# Nanobody design against ribosomal protein bS20

The target is the bacterial small ribosomal subunit protein bS20.

Target sequence: MANHASAIKRHKQSEKRRERNTSVKSTVRTAVKKVKDAVAAGKADEAKTSLSNAVSELGKAASKGVIHRNNASRKAARLSKLVNEKAK

Starting nanobody, numbered sequentially along the chain: EVQLVESGGGLVQAGGSLRLFCAASGFTLSTYPVAWLRQAPGKRREWVALITTVGIPGYADSVKDRFTISRDNAKNTVSLQMNSLKPEDTAIYFCARLDEDGDELWGQGTQVTVSS

Predicted structure:
């Protein structure tokens, strides 16, 4: 009896956490895509603004444990290089 | 030897300010993005701010508008200006050099204690 109630509670908490993780991951993907799109379009100011937002979203996701910190660090470094090399 | 050394930590009253410094030796810091992270007792190390090689910053929501990350390539340093400090900002602060493989180089950290 208690095990079933605990299992139901843990399942509902897991679903809520999964929804937050998916939302955070989607926000990160959108932010990263905006940087890449701005670079591809040659929009240097937009690329730099988008990079700042993407870095903030990557750090937020890492702090929440949604992505591993090293993954966030790698993406931030690679996006920084992309903007530095391609956006004027 | 290649290392990062954090400095500028200390005890400060709530509402006060501190400036942290991250100094690199044995390598040129200007070619790397640099992050500040912090770790409070019993908590995981969380990122606070990052500055790109071109000087574009990013911040955690909890510190946005209060903290400012900047780099001084001539001095081979990165700094974190911390204003409007809160007891929740109490932590050991680390700076980290980030690379494209996701590796991090960081030092021993500097303690920041904000009293109420």
């Amino acid at each position: 009896m208690a095990n079933h109630a605990s299992a139901i509670k843990r399942h509902k908490q897991s679903e809520k956490r999964r929804e937050r993780n998916t939302s955070v991951k989607s926000t990160v993907r959108t932010a990263v895509k905006k940087v890449k799109d701005a670079v591809a379009a040659g929009k240097a100011d937009e690329a730099k603004t988008s990079l700042s937002n993407a870095v903030s979203e990557l750090g937020k996701a890492a702090s929440k444990g949604v992505i591993h910190r090293n993954n966030a660090s790698r993406k931030a470094a690679r996006l920084s290089k992309l903007v530095n090399e391609k956006a004027k | 030897e290649v290392q990062l050394v954090e400095s500028g930590g200390g005890l400060v009253q709530a509402g006060g300010s501190l400036r942290l410094f991250c100094a690199a030796s044995g390598f040129t810091l200007s070619t790397y993005p640099v992050a500040w992270l912090r770790q409070a007792p019993g908590k995981r190390r969380e990122w606070v701010a990052l500055i790109t090689t071109v000087g574009i910053p990013g911040y955690a929501d909890s510190v946005k508008d209060r903290f400012t990350i900047s780099r001084d390539n001539a001095k081979n340093t990165v700094s974190l200006q911390m204003n409007s400090l809160k007891p929740e900002d109490t932590a050991i602060y680390f700076c980290a050099r980030l690379d494209e493989d996701g590796d991090e180089l960081w030092g021993q950290g500097t303690q920041v204690t904000v009293s109420s």

All structures here, and every verdict on whether a change helps, harms or preserves binding, come from computation rather than measurement.

## 1. L98Y/E100A

With L98Y/E100A, predicted affinity falls below that of the starting design, which remains the current lead. In the starting binder's CDR3, Leu98 rests against target Ser73, while Glu100 forms a salt bridge with target Lys81 and a backbone hydrogen bond with target Arg78. The variant has no reliable pose. Either the lost charge or the bulkier tyrosine could be responsible.

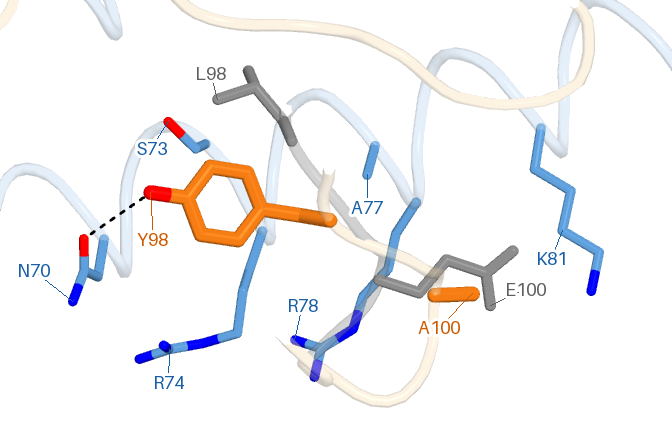
E100A and L98Y near target Ser73, Arg78 and Lys81, with old side chains in gray, new ones in orange and target residues in blue. Here and below, any dashes link polar atoms that lie close in one sampled model; the text follows the consensus of the predictions, so the two can differ.

## 2. P57A/G102N

P57A/G102N gives a predicted gain and becomes the current lead. In CDR2, Ala57 keeps the backbone hydrogen bond that proline made with target Ser52. In CDR3, Gly102 had a backbone hydrogen bond with target Asn70, whereas Asn102 only grazes target Arg74. Binder Glu100 loses its backbone bond to target Arg78, but binder Asp103 gains a salt bridge with target Arg74, which may account for the gain.

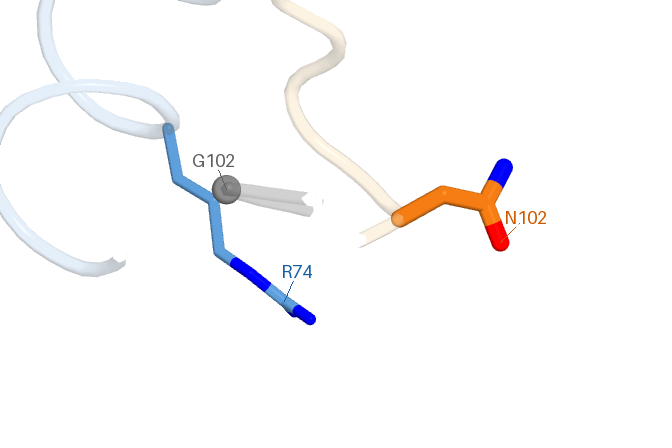
G102N beside target Arg74, with the old binder laid onto the new pose.

## 3. T53I/V54I

T53I/V54I ranks higher, and both CDR2 replacements are carried forward. Binder Thr53 only brushes target Ser80 and Asn84, while Ile53 makes a backbone hydrogen bond with Ser80. Binder Val54 lies against target Asn84, and the longer Ile54 also reaches target Lys48, so extra nonpolar surface plausibly helps. Elsewhere, binder Asp103 meets target Asn70, and binder Trp47 trades target Leu58 and Ala72 for Ser56.

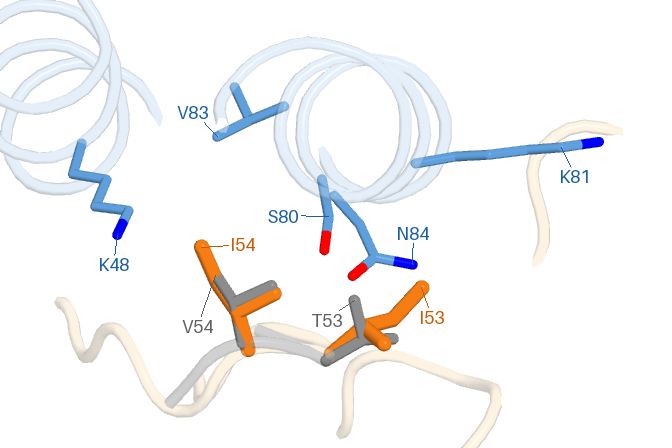
T53I and V54I with target Lys48, Ser80 and Asn84.

## 4. E100K/E104L

Predicted affinity falls sharply with E100K/E104L, so the current lead stays. Binder Glu100 pairs with target Lys81, and binder Glu104 pairs with target Arg69 and hydrogen-bonds to target Ser73. The variant cannot be placed with confidence. Lysine brings a positive charge to an already basic surface and leucine cannot form a salt bridge, so both are likely mismatches.

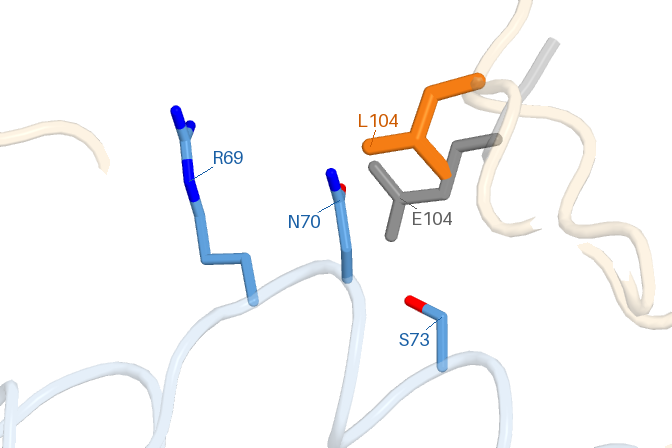
E104L with target Arg69, Asn70 and Ser73.

## 5. I56D/Y59L/E100W

I56D/Y59L/E100W produces a large predicted loss and is discarded. In the current lead, Ile56 sits against target Lys48 and Ser52, Tyr59 has a backbone hydrogen bond with target Ser56, and Glu100 pairs with target Lys81. No dependable pose remains. Aspartate gives up nonpolar contact and tryptophan gives up the charge, but neither effect can be separated from the tyrosine replacement.

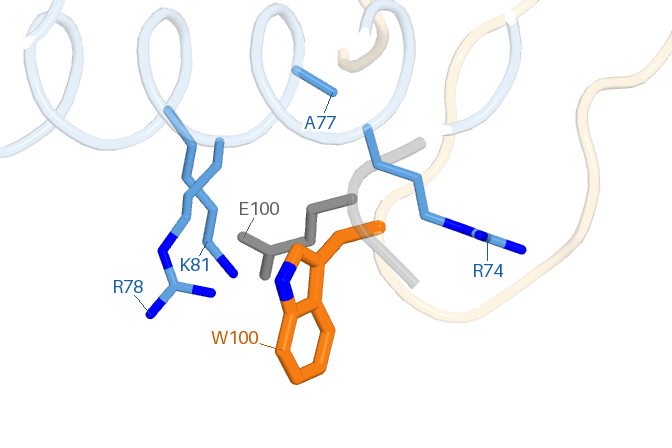
E100W near target Ala77, Arg78 and Lys81, with the variant laid onto the earlier design's pose.

## 6. Y59P/D99F

Y59P/D99F ranks far lower and is set aside. The variant's position on the target is uncertain. Proline lacks an amide hydrogen and restricts the main chain, so it may disrupt the backbone bond between binder Tyr59 and target Ser56. Binder Asp99 only skims target Arg74 and Ala77, but phenylalanine removes a negative charge from this basic neighborhood and adds bulk.

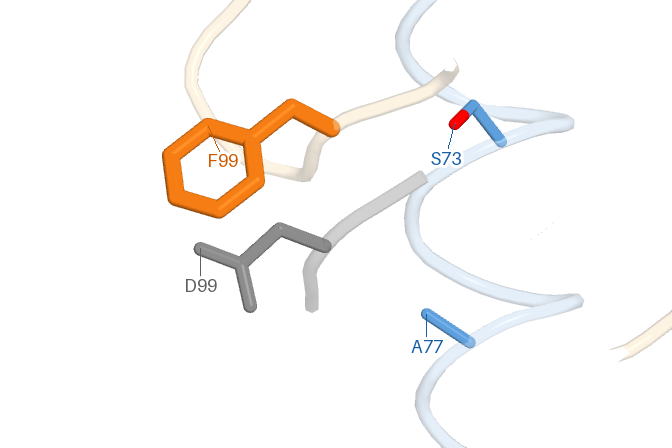
D99F with target Ser73 and Ala77.

## 7. P33N/L50I/L98G

Predicted affinity rises with P33N/L50I/L98G, making it the current lead. In CDR1, Pro33 leaned on target Ala77, and Asn33 instead hydrogen-bonds to target Ser80. Binder Ile50 keeps leucine's contact with target Val55, while Gly98 retains little of leucine's contact with target Ser73.

Nearby, binder Trp47 exchanges target Val55 for Lys60, Ile54 gains target Leu51, and Ile53 touches target Ser80 without its former backbone bond. Binder Arg45 also no longer sits close to the like-charged target Arg69. The new hydrogen bond and reduced repulsion could both contribute, though no replacement is tested alone.

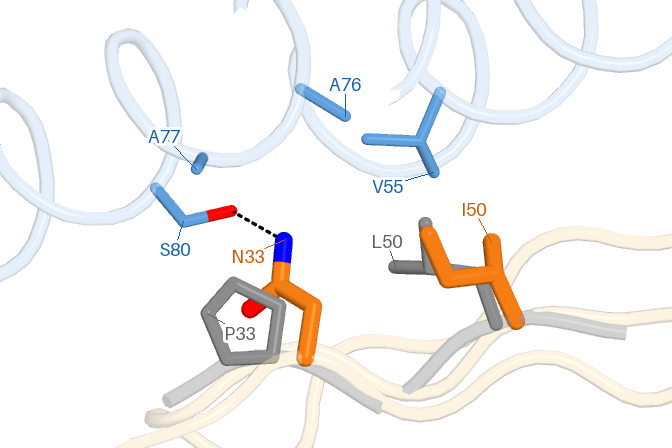
P33N and L50I with target Val55, Ala76, Ala77 and Ser80.

## 8. G58V/A96L

For G58V/A96L, predicted affinity is much lower, and the current lead is unchanged. Binder Gly58 lies just off target Ser52, Val55 and Ser56, between binder residues whose backbones bond to that helix. The variant yields no trustworthy pose, perhaps because valine holds CDR2 away. Binder Ala96 has no consistent target contact, so any harm from leucine would probably be indirect.

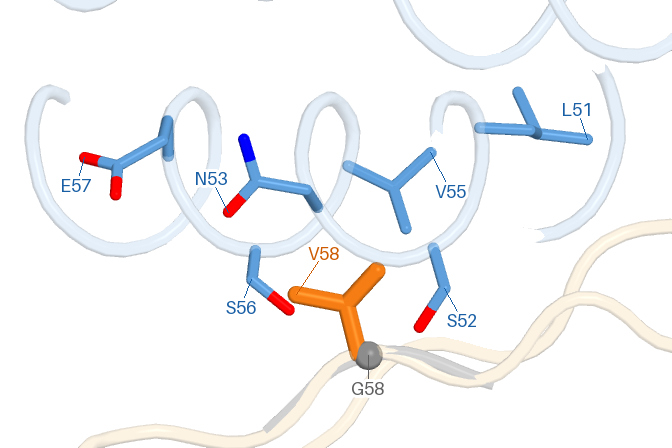
G58V near target Ser52, Val55 and Ser56, with the variant laid onto the earlier design's pose.

## 9. T52A/D99V

A large predicted loss follows T52A/D99V, and neither replacement is kept. Binder Thr52 rests against target Ser80, a contact that the smaller alanine may not maintain. Binder Asp99 lightly touches target Ser73, Arg74 and Ala77, and valine, like phenylalanine earlier, removes its charge. With no convincing pose for the variant, the cause stays unresolved.

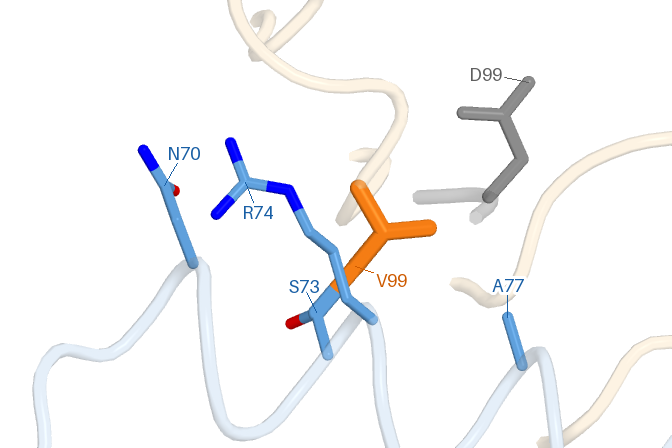
D99V with target Ser73, Arg74 and Ala77.

## 10. I56F/A96V

I56F/A96V ranks far below the current lead and is dropped. Binder Ile56 fits against target Lys48, Leu51 and Ser52, where a rigid aromatic ring may be too large. The variant has no well-defined pose. It also enlarges binder Ala96 again, so crowding within the nanobody is another possible explanation.

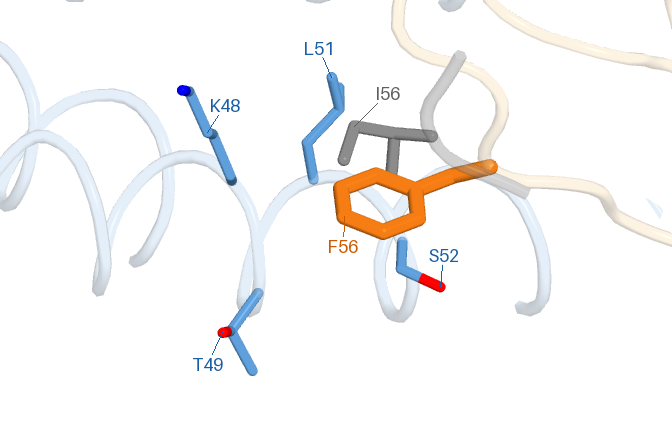
I56F with target Lys48, Leu51 and Ser52.

## 11. N33R/E104D

Predicted affinity drops steeply with N33R/E104D, leaving the current lead in place. Binder Asn33 hydrogen-bonds to target Ser80, and binder Glu104 forms a salt bridge with target Arg69. The variant's binding mode is unresolved. Arginine is long and positive for a site facing a basic helix, while aspartate keeps glutamate's charge but may not reach its partner.

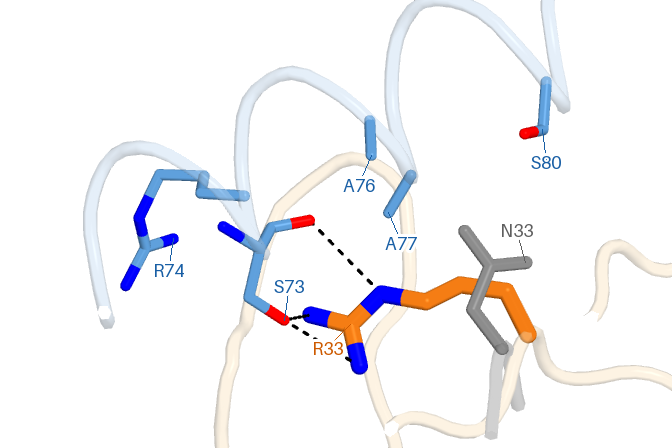
N33R with target Ala76, Ala77 and Ser80.

## 12. N33Y/G58N

N33Y/G58N also brings a large predicted loss and is not kept. No reliable complex emerges. Tyrosine at binder position 33 would hold its polar group much farther out than the asparagine that bonds to target Ser80. Asparagine at binder position 58 adds a side chain where glycine lies close to target Ser52, Val55 and Ser56. Either could crowd the interface.

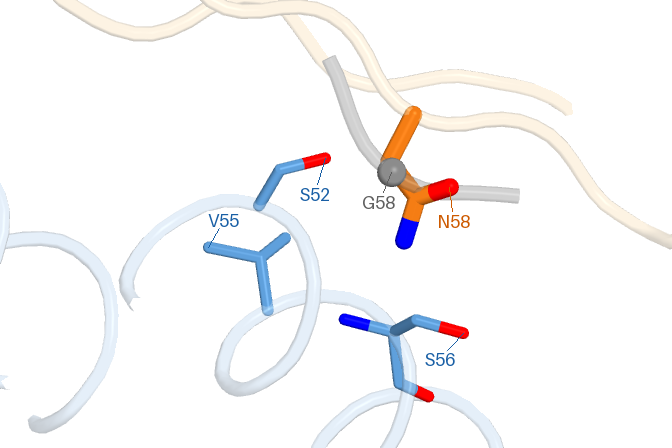
G58N with target Ser52, Val55 and Ser56.

## 13. N33T/N102L

With N33T/N102L, predicted affinity is far lower, so the current lead holds. Binder Asn33 bonds to target Ser80, and Asn102 by now lies against target Asn70 and Arg74. The variant cannot be positioned reliably. Threonine is small and polar but may not reproduce the Ser80 bond, and leucine puts a nonpolar group among polar neighbors.

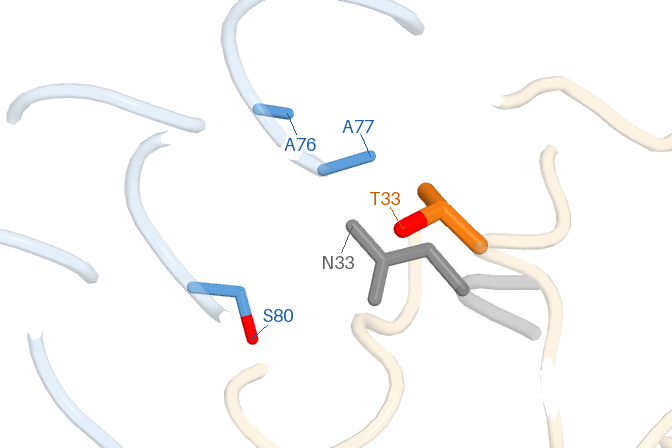
N33T with target Ala76, Ala77 and Ser80.

## 14. G58L/N102T

G58L/N102T ranks much lower and is discarded. Its pose is again uncertain. Threonine may alter how binder position 102 meets target Asn70 and Arg74. Leucine follows valine and asparagine at binder position 58, and the shared outcome suggests little room beside target Ser52, Val55 and Ser56, although each came with another replacement.

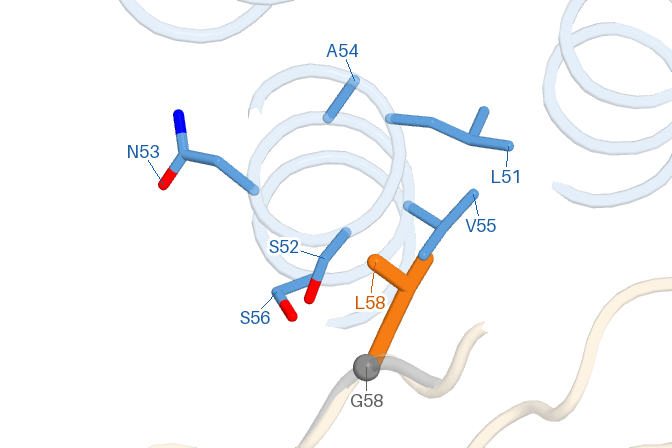
G58L near target Ser52, Val55 and Ser56, with the variant laid onto the earlier design's pose.

## 15. G55S/I56V

G55S/I56V yields a predicted gain and becomes the current lead. Binder position 55 has no consistent target contact as either glycine or serine. Binder Val56 touches target Lys48, Leu51 and Ser52, just as isoleucine did. The contacts do not explain the gain, but they show that a smaller branched side chain can serve here.

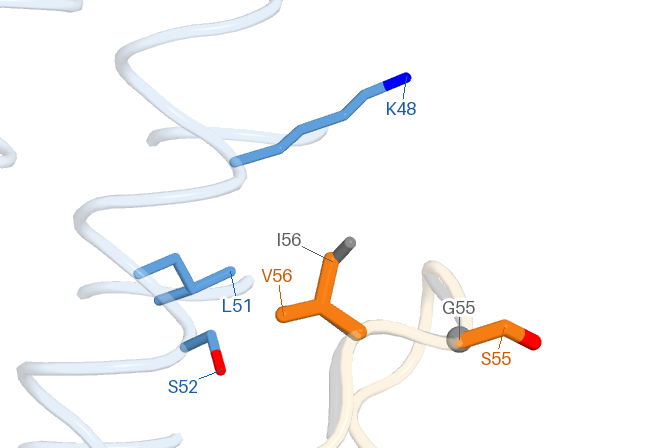
I56V and G55S with target Lys48, Leu51 and Ser52.

## 16. I54P/A57L

Predicted affinity is essentially unchanged by I54P/A57L, and the current lead is retained. Binder Pro54 keeps isoleucine's contacts with target Leu51 and Asn84 but swaps Val83 for Ser80. Binder Leu57 preserves the backbone bond to target Ser52, as proline and alanine did. Binder Thr52 gains contact with target Val55 while Tyr59 loses its backbone bond to target Ser56, and these shifts may offset each other.

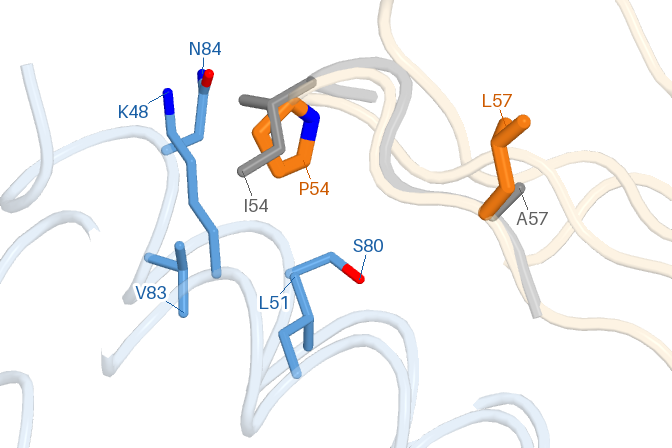
I54P and A57L with target Leu51, Ser80, Val83 and Asn84.

## Final design

The best design comes from trial 15 and carries P33N/L50I/T53I/V54I/G55S/I56V/P57A/L98G/G102N. Its predicted affinity is far higher than the starting design's, and its interface is modelled with confidence.

Final sequence: EVQLVESGGGLVQAGGSLRLFCAASGFTLSTYNVAWLRQAPGKRREWVAIITIISVAGYADSVKDRFTISRDNAKNTVSLQMNSLKPEDTAIYFCARGDEDNDELWGQGTQVTVSS

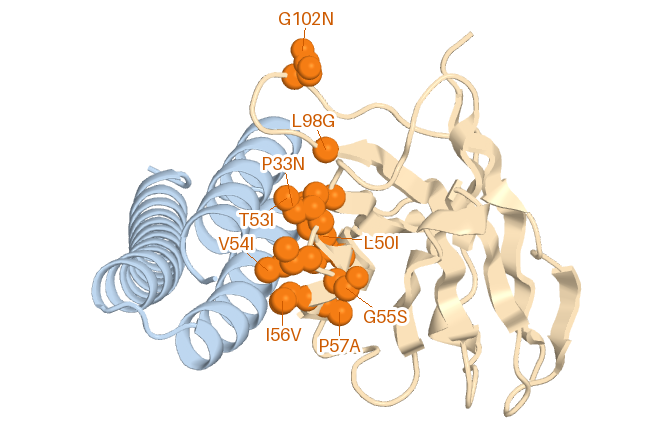
The whole final complex, with the target in pale blue, the binder in pale orange and side chains that differ from the start as orange spheres.

## What the target wants from a binder

The predictions favor compact nonpolar side chains in CDR2. Binder Ile50 meets target Val55, Ile53 and Ile54 cover target Leu51, Ser80, Val83 and Asn84, and Val56 meets target Lys48, Leu51 and Ser52. Binder positions 57 and 59 make backbone bonds with target Ser52 and Ser56, with 57 accepting varied side chains and 58 apparently best left as glycine.

Around target Ser80, they favor binder Thr52 and Asn33, the latter hydrogen-bonding to both Ser80 and the backbone of target Ala76. In the framework, Trp47 lies across target Ser56, Gly59 and Lys60 and makes a backbone bond with Ser63, while Leu37 touches target Arg69.

The target's basic residues favor acidic partners: binder Asp61 for Lys60, Glu100 for Lys81, Asp103 for Arg74 and Glu104 for Arg69.

The predictions disfavor removing CDR3's negative charges, shortening Glu104, adding positive charge opposite the basic helix, and placing bulky groups at binder positions 33, 56, 58, 96 or 98. They also favor keeping Tyr59 and Asn102. Every trial combines replacements, so these preferences for individual positions remain inferences.